Student: A cysteine sits on a helix in this site, close to a methionine and several acidic residues. The target is a PWI domain-containing protein from Rodentolepis nana, and the binder is a nanobody.

Target: MLTGSIITLTPKARQELEKWCVNKLSAFQTGNVDIPTLISVLCDMEEDQDVLECIESSFGKSQRVSNFSKAFVEKRANLMGATA

Starting design: DVQLVESGGGSVQAGGSLRLSCAASGKTSRILAMGWFRQAPGKEREGVAAGFIFKRETYYADSVKGRFTVSLDNAENTVYLQMNSLKPEDTALYYCAASRRFDMDWSNPGDYDYWGQGTQVTVSS

Predicted structure:
Amino acid sequence: MLTGSIITLTPKARQELEKWCVNKLSAFQTGNVDIPTLISVLCDMEEDQDVLECIESSFGKSQRVSNFSKAFVEKRANLMGATA
Amino acid sequence: DVQLVESGGGSVQAGGSLRLSCAASGKTSRILAMGWFRQAPGKEREGVAAGFIFKRETYYADSVKGRFTVSLDNAENTVYLQMNSLKPEDTALYYCAASRRFDMDWSNPGDYDYWGQGTQVTVSS
Repeated sequence: MLTGSIITLTPKARQELEKWCVNKLSAFQTGNVDIPTLISVLCDMEEDQDVLECIESSFGKSQRVSNFSKAFVEKRANLMGATA
Repeated sequence: DVQLVESGGGSVQAGGSLRLSCAASGKTSRILAMGWFRQAPGKEREGVAAGFIFKRETYYADSVKGRFTVSLDNAENTVYLQMNSLKPEDTALYYCAASRRFDMDWSNPGDYDYWGQGTQVTVSS
């Protein structure tokens, strides 16, 4: 794996992704979860499967968790310009 | 790479308290969990307490529940172990450990990627 991975989010794009995450996760029960830290961890994950598993570890398995994971991956890809 | 440095060990009489600290340095953004293990002479290393950086939930061995408290300071990349009501059977070398995994068994040494060199805790009668 190369240092500085192939494509990463710009600081502005990362900030936008984090803000988006805050809005989307506001409907979740956040009792034992440190939401700002979770978002930071998710933004650093390169693999889509790791994103899903991390969210499942935080909130349990559910369709809502699966939907968020898919939306997060798509949102990040759009911010990186990789969707085309 | 990650380096873990423990501190806070020492000798105390039964019923006393100690607070262990473990500071992580290096590529700490890859650490998702930290915990404490201990090993007494002639025994296998056993899990004591652990937590994840993104969850408030913490895990404990049955033998220390109610007496020990683990806490993580994400800003300082440091994990603490507050040990109260210490007993002679708590005497051991205490190791800090860190993991890059979130789907791990907190008490399984094999699931931790980084280890400190240990700090001695001795509890006298």

Tutor: That cysteine is the target's Cys54. Numbering runs sequentially along each chain, without an antibody scheme. Every structure and outcome here is a computational prediction, and none comes from an assay.

Student: How does the binder variant Lys55→Leu/Arg56→Ser stack up against the starting design?

Tutor: Behind it in predicted binding. In CDR2, Lys55 hydrogen-bonds to the target's Ser57. Arg56 lies against the target's Asn32, pairs with it backbone to backbone, and hydrogen-bonds to the Val33 backbone. The variant has no reliable pose, and this comparison cannot separate the mutations. The start remains our working design.

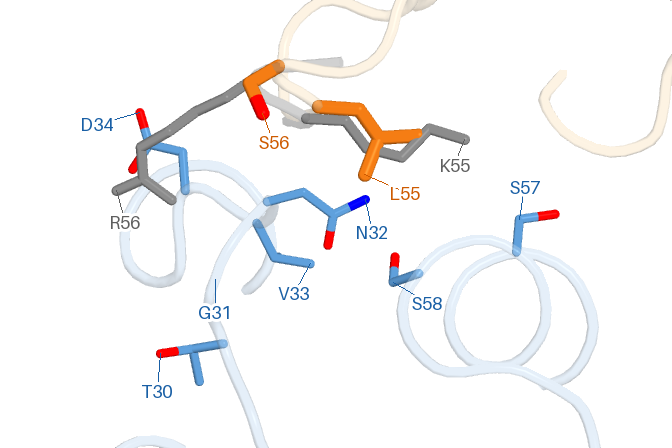
Lys55→Leu/Arg56→Ser near the target's Asn32, Val33 and Ser57, with old side chains gray, new ones orange and target residues blue. Dashes in these pictures mark polar contacts in a single prediction; the text counts only contacts that most of the models share.

Student: What does Lys55→Leu alone do to affinity?

Tutor: It leaves predicted affinity about the same, and is not kept. Leucine's side chain cannot hydrogen-bond to the target's Ser57, so that bond may be dispensable, though the pose is uncertain. This points to Arg56→Ser as the likelier cause of the pair's loss.

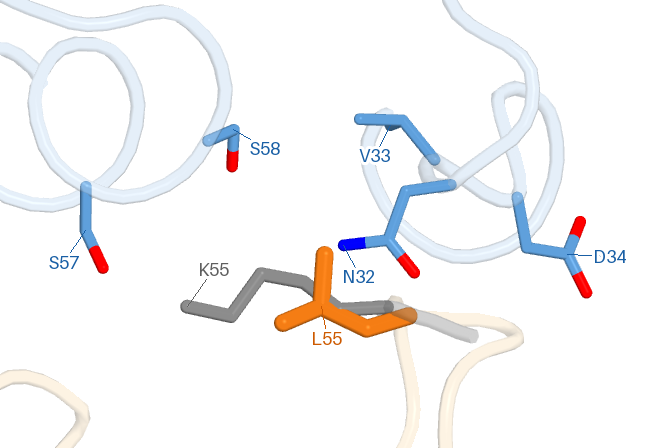
Lys55→Leu beside the target's Ser57 and Ser58.

Student: Does binding get worse or better with Leu32→Asp?

Tutor: Worse, most likely. The binder's Leu32, in CDR1, rests on the target's Val41. The variant's placement is unresolved, but putting a charge against a nonpolar side chain is plausibly costly, especially on an acidic surface.

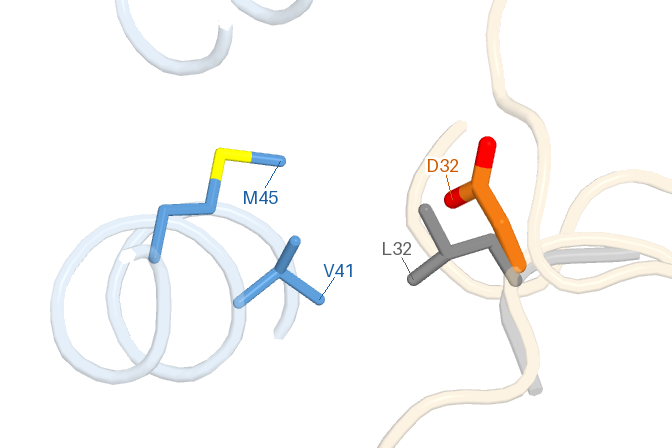
Leu32→Asp laid onto the earlier pose, by the target's Val41 and Met45.

Student: What does Arg56→Asn do to the binder's affinity?

Tutor: Lowers it, in the prediction, and leaves no dependable pose. Asparagine is polar but much shorter, so it may be unable to reproduce arginine's contacts with the target's Asn32 and Val33.

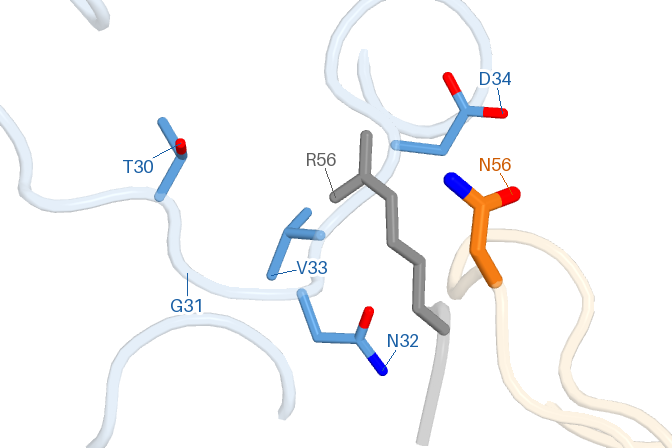
Arg56→Asn near the target's Asn32, Val33 and Asp34.

Student: Does Lys55→Asn improve or worsen binding?

Tutor: It is predicted to worsen it, with the docking uncertain. Losing the bond to the target's Ser57 cannot be the whole reason, since leucine is tolerated. The contacts leave the difference unexplained.

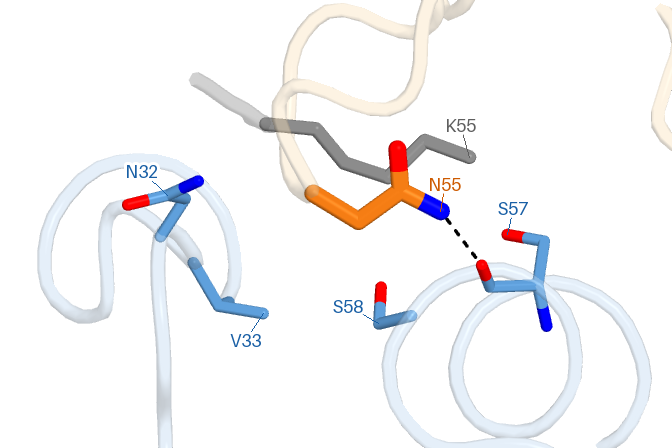
Lys55→Asn near the target's Ser57 and Ser58.

Student: How does Phe54→Lys compare with the working design?

Tutor: Roughly level in predicted binding, but in a different pose. The binder's Phe54, in CDR2, sits against the target's Thr37 and Leu38 and makes a backbone hydrogen bond with Asp34. Lysine instead touches Val41 and forms a salt bridge with Asp44. The tie therefore doesn't show that lysine suits the original spot. Phenylalanine stays.

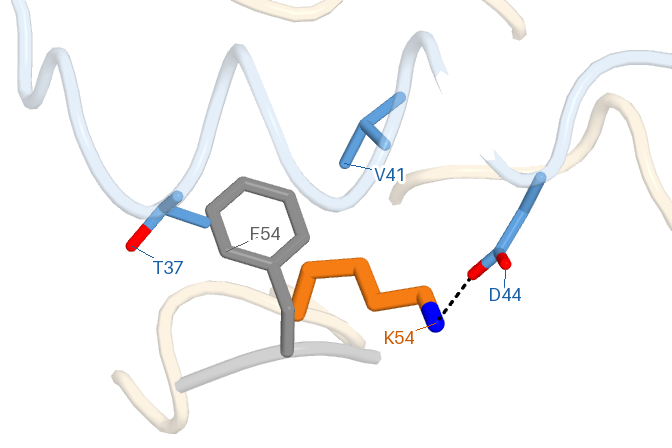
Phe54→Lys with the old binder laid onto the new pose, by the target's Thr37, Val41 and Asp44.

Student: What happens to affinity with Arg56→Gly?

Tutor: Predicted affinity falls, and no clear pose emerges. Glycine could still pair backbones with the target's Asn32, as could serine or asparagine. Their shared losses suggest that arginine's side chain matters too, perhaps by holding that pairing in place.

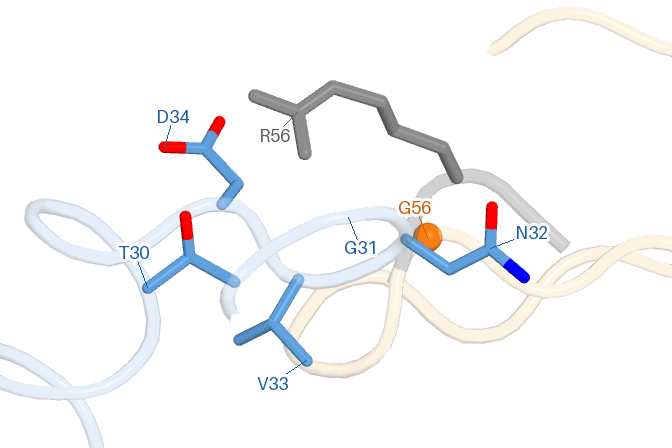
Arg56→Gly laid onto the earlier pose, near the target's Asn32 and Val33.

Student: Is binding worse or better with Phe102→Ile?

Tutor: Better, most likely, and this becomes the working design. In CDR3, isoleucine contacts the same target residues as phenylalanine: Met45, Asp50, Glu53 and Cys54. The binder's Phe54 also gains contact with the target's Ser57. A smaller nonpolar side chain may fit the methionine and cysteine more comfortably, letting the binder settle.

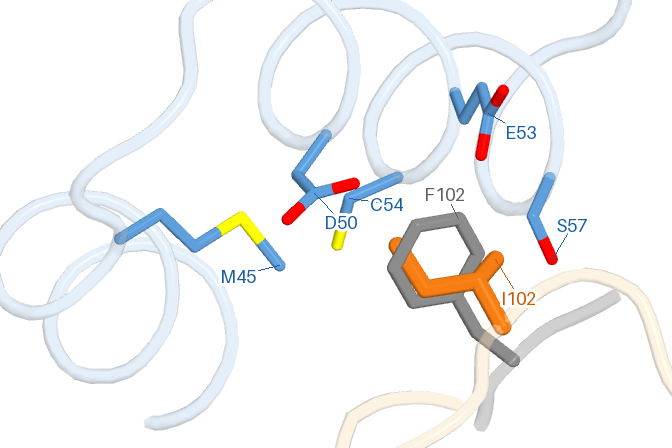
Phe102→Ile among the target's Met45, Asp50, Glu53 and Cys54.

Student: What does Lys55→Tyr do to that design's affinity?

Tutor: Lowers it sharply, as modelled. In the working design, Lys55 hydrogen-bonds to both the side chain and backbone of the target's Ser57. With tyrosine, the binder has no trustworthy placement. A bulky, rigid ring may not fit here.

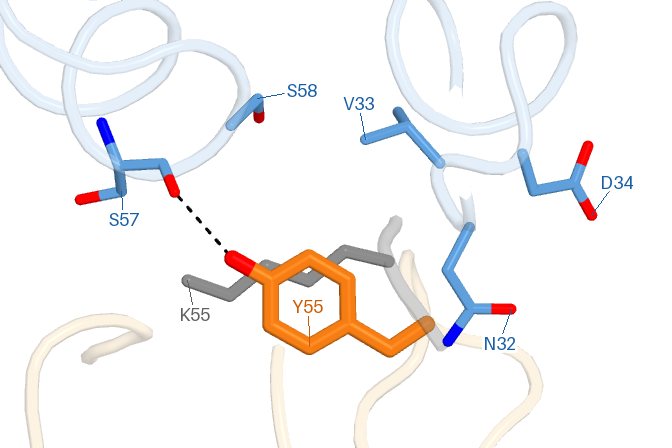
Lys55→Tyr near the target's Ser57 and Ser58.

Student: Does Lys55→Arg improve or worsen binding?

Tutor: The prediction is that it worsens it. Arginine keeps the charge and the bonds to the target's Ser57, but the binder's Phe54 loses contact with that serine. The larger tip may nudge the loop. Evidently charge and hydrogen bonding alone don't decide this position.

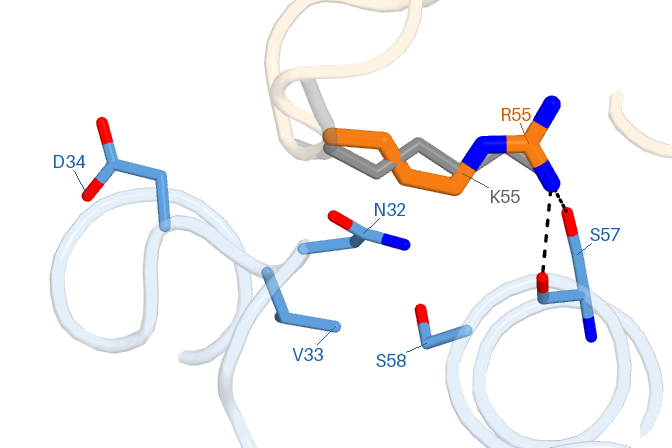
Lys55→Arg beside the target's Ser57 and Ser58.

Student: How does Ile102→Tyr stack up against the working design?

Tutor: Behind it in computed binding, without a settled pose. Isoleucine now outperforms both aromatic residues tried here, which suggests that the patch around the target's Met45 and Cys54 prefers a compact aliphatic group.

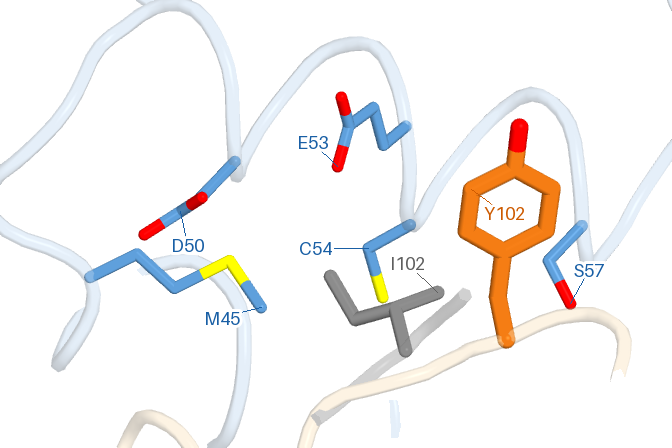
Ile102→Tyr by the target's Met45, Asp50, Glu53 and Cys54.

Student: What does Phe54→Lys/Arg56→Pro do to affinity?

Tutor: It reduces predicted affinity, and the pose is in doubt. Lysine removes the ring lying on the target's Thr37, Leu38, Cys54 and Ser57. Proline removes arginine's side chain and the backbone NH, which could disrupt pairing with the target's Asn32. Either mutation, or both, could be responsible.

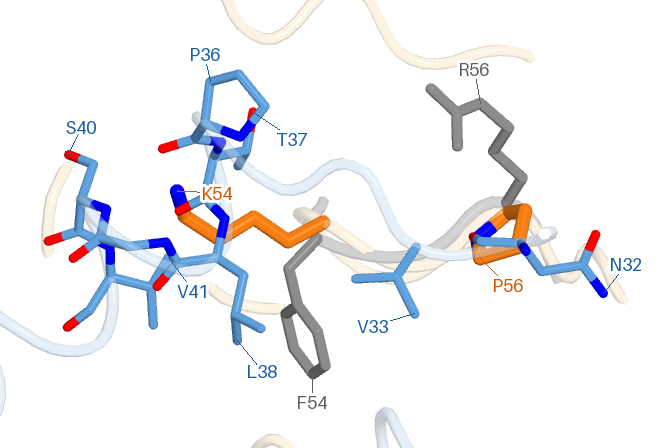
Phe54→Lys/Arg56→Pro laid onto the earlier pose, near the target's Asn32, Thr37 and Leu38.

Student: Does binding get worse or better with Phe54→Leu?

Tutor: Worse, most likely, and the binder's position becomes unclear. Leucine is nonpolar too, so that property alone seems insufficient. The broad ring may be needed to span from the target's Thr37 and Leu38 to Cys54.

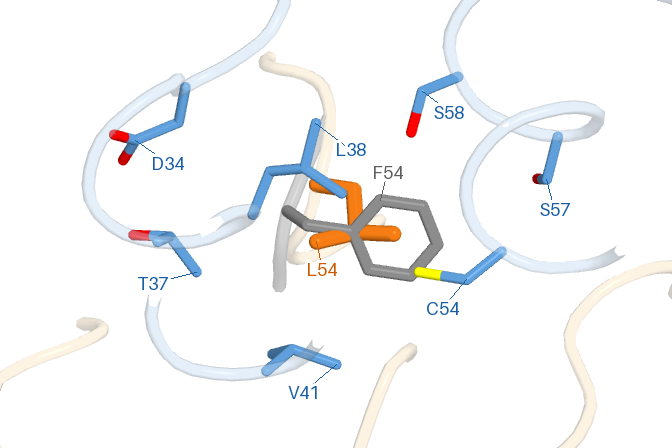
Phe54→Leu near the target's Thr37, Leu38 and Cys54.

Student: What does Trp106→Phe do to the binder's affinity?

Tutor: Raises it, by prediction, so it joins Ile102 in the working design. Neither side chain at this CDR3 position touches the target consistently, so contacts don't explain the gain. An effect on the loop's shape is possible.

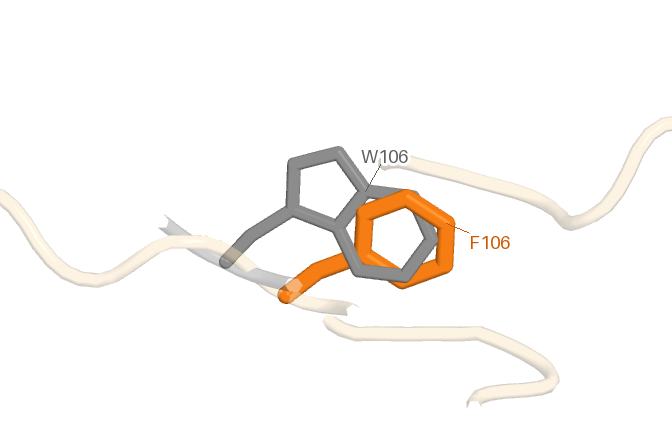
Trp106→Phe, with no target residue close enough to be drawn.

Student: On this design, does Phe54→Lys improve or worsen binding?

Tutor: It greatly worsens predicted binding. The ring's packing around the target's Leu38 is given up, and no convincing pose replaces it. The earlier tie came with a different pose, which this design may not adopt as readily. A mutation that is neutral in one background can be costly in another.

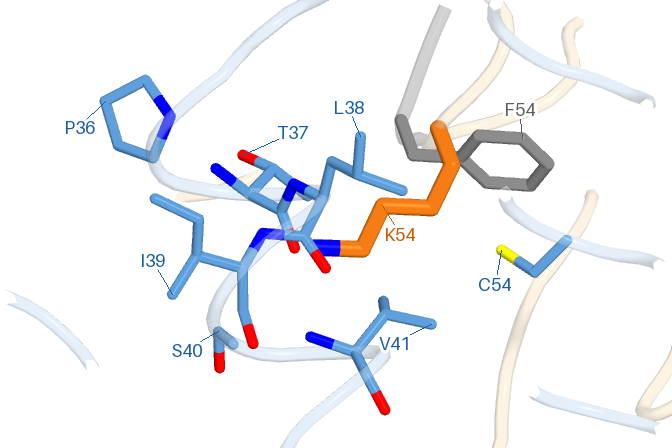
Phe54→Lys laid onto the earlier pose, by the target's Thr37, Leu38 and Cys54.

Student: How does Ile31→Ala/Ile53→Thr compare with the working design?

Tutor: Ahead of it in predicted binding, and both are carried forward. In CDR1, Ile31 has no stable target contact, while alanine grazes the target's Val41. In CDR2, Ile53 presses on the target's Thr37 and Val41, while threonine only brushes those and Asp34. The binder's framework Asn74 gains contact with Thr37, and its Phe54 loses Ser57. Smaller side chains may let the binder reseat itself, but neither mutation can be credited alone.

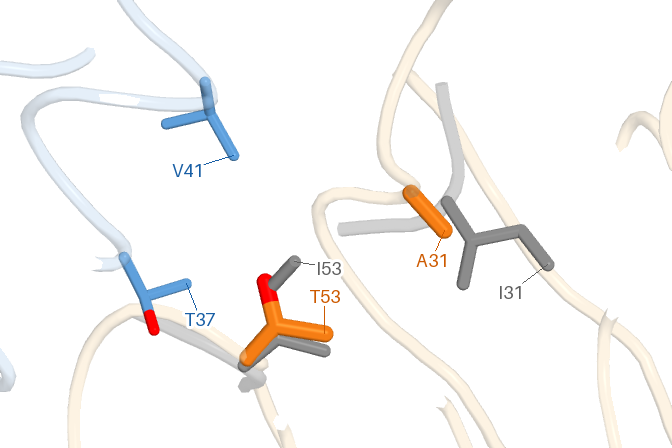
Ile31→Ala/Ile53→Thr beside the target's Thr37 and Val41.

Student: What happens to affinity with Leu32→Ile/Phe54→Leu?

Tutor: Predicted affinity drops steeply, with no credible pose. The binder's Leu32 now covers the target's Val41 and Met45, and isoleucine branches closer to the backbone, which could spoil that fit. Phe54→Leu is already unfavorable alone in an earlier design, so we can't tell how much isoleucine adds.

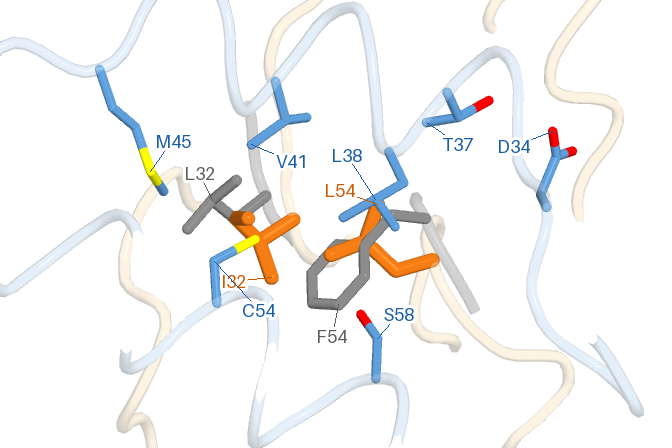
Leu32→Ile/Phe54→Leu near the target's Leu38, Val41, Met45 and Cys54.

Student: Is binding worse or better with Ser29→Lys?

Tutor: Better, most likely, and it is kept. In CDR1, serine only skims the target's Asp44. Lysine lies along Asp44, hydrogen-bonds to its backbone and forms a salt bridge with Glu46. Its length and positive charge appear well suited to this acidic edge.

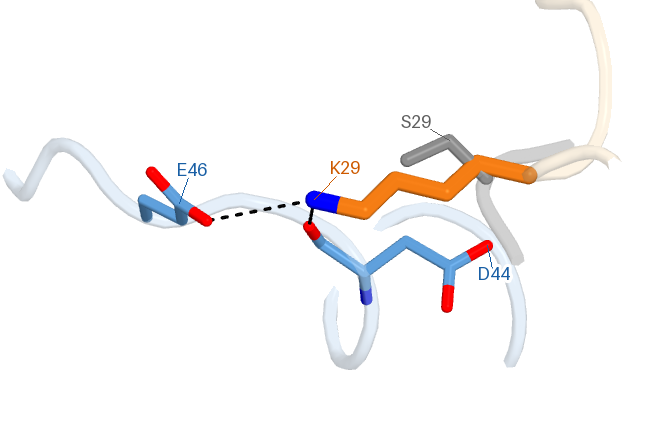
Ser29→Lys beside the target's Asp44 and Glu46.

Student: Which design is best overall?

Tutor: The one carrying Ser29→Lys/Ile31→Ala/Ile53→Thr/Phe102→Ile/Trp106→Phe. Its predicted binding is far better than the start's, and its interface is modelled with confidence.

Final design: DVQLVESGGGSVQAGGSLRLSCAASGKTKRALAMGWFRQAPGKEREGVAAGFTFKRETYYADSVKGRFTVSLDNAENTVYLQMNSLKPEDTALYYCAASRRIDMDFSNPGDYDYWGQGTQVTVSS

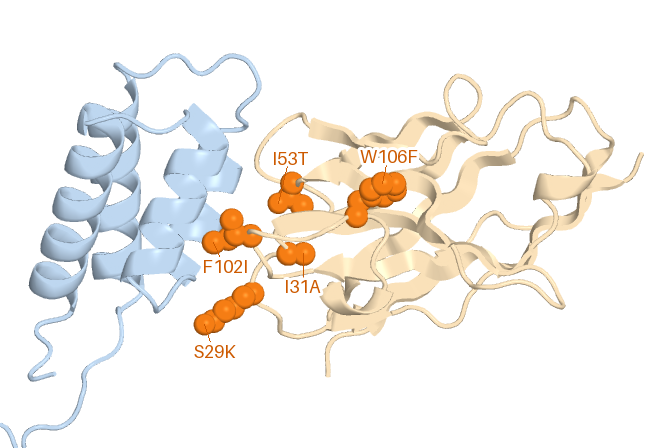
The final complex, target pale blue and binder pale orange, with side chains that differ from the start as orange spheres.

Student: So what does this target want from a binder?

Tutor: The predictions favor a closely fitted nonpolar center. That means the binder's Phe54 ring on the target's Thr37, Leu38 and Cys54, with its backbone bonded to Asp34; Leu32 on the target's Val41 and Met45; and a compact Ile102 against the target's Met45, Asp50, Glu53 and Cys54.

Around it they favor long, positive side chains: the binder's Lys29 at the target's Asp44 and Glu46, Arg56 along the target's Asn32, and Lys55 at the target's Ser57, although leucine ties there in the starting design. The binder's Arg30 also contacts the target's Val41 and Asp44, and its Asn74 hydrogen-bonds to Asp34 and Thr37, but neither is tested by mutation. Ala31 with Thr53 is favored as a pair, and Phe106 helps without steady contact.

On the binder, the predictions argue against aspartate at 32, leucine or lysine at 54, asparagine, arginine and especially tyrosine at 55, shorter side chains at 56, and aromatic rings at 102.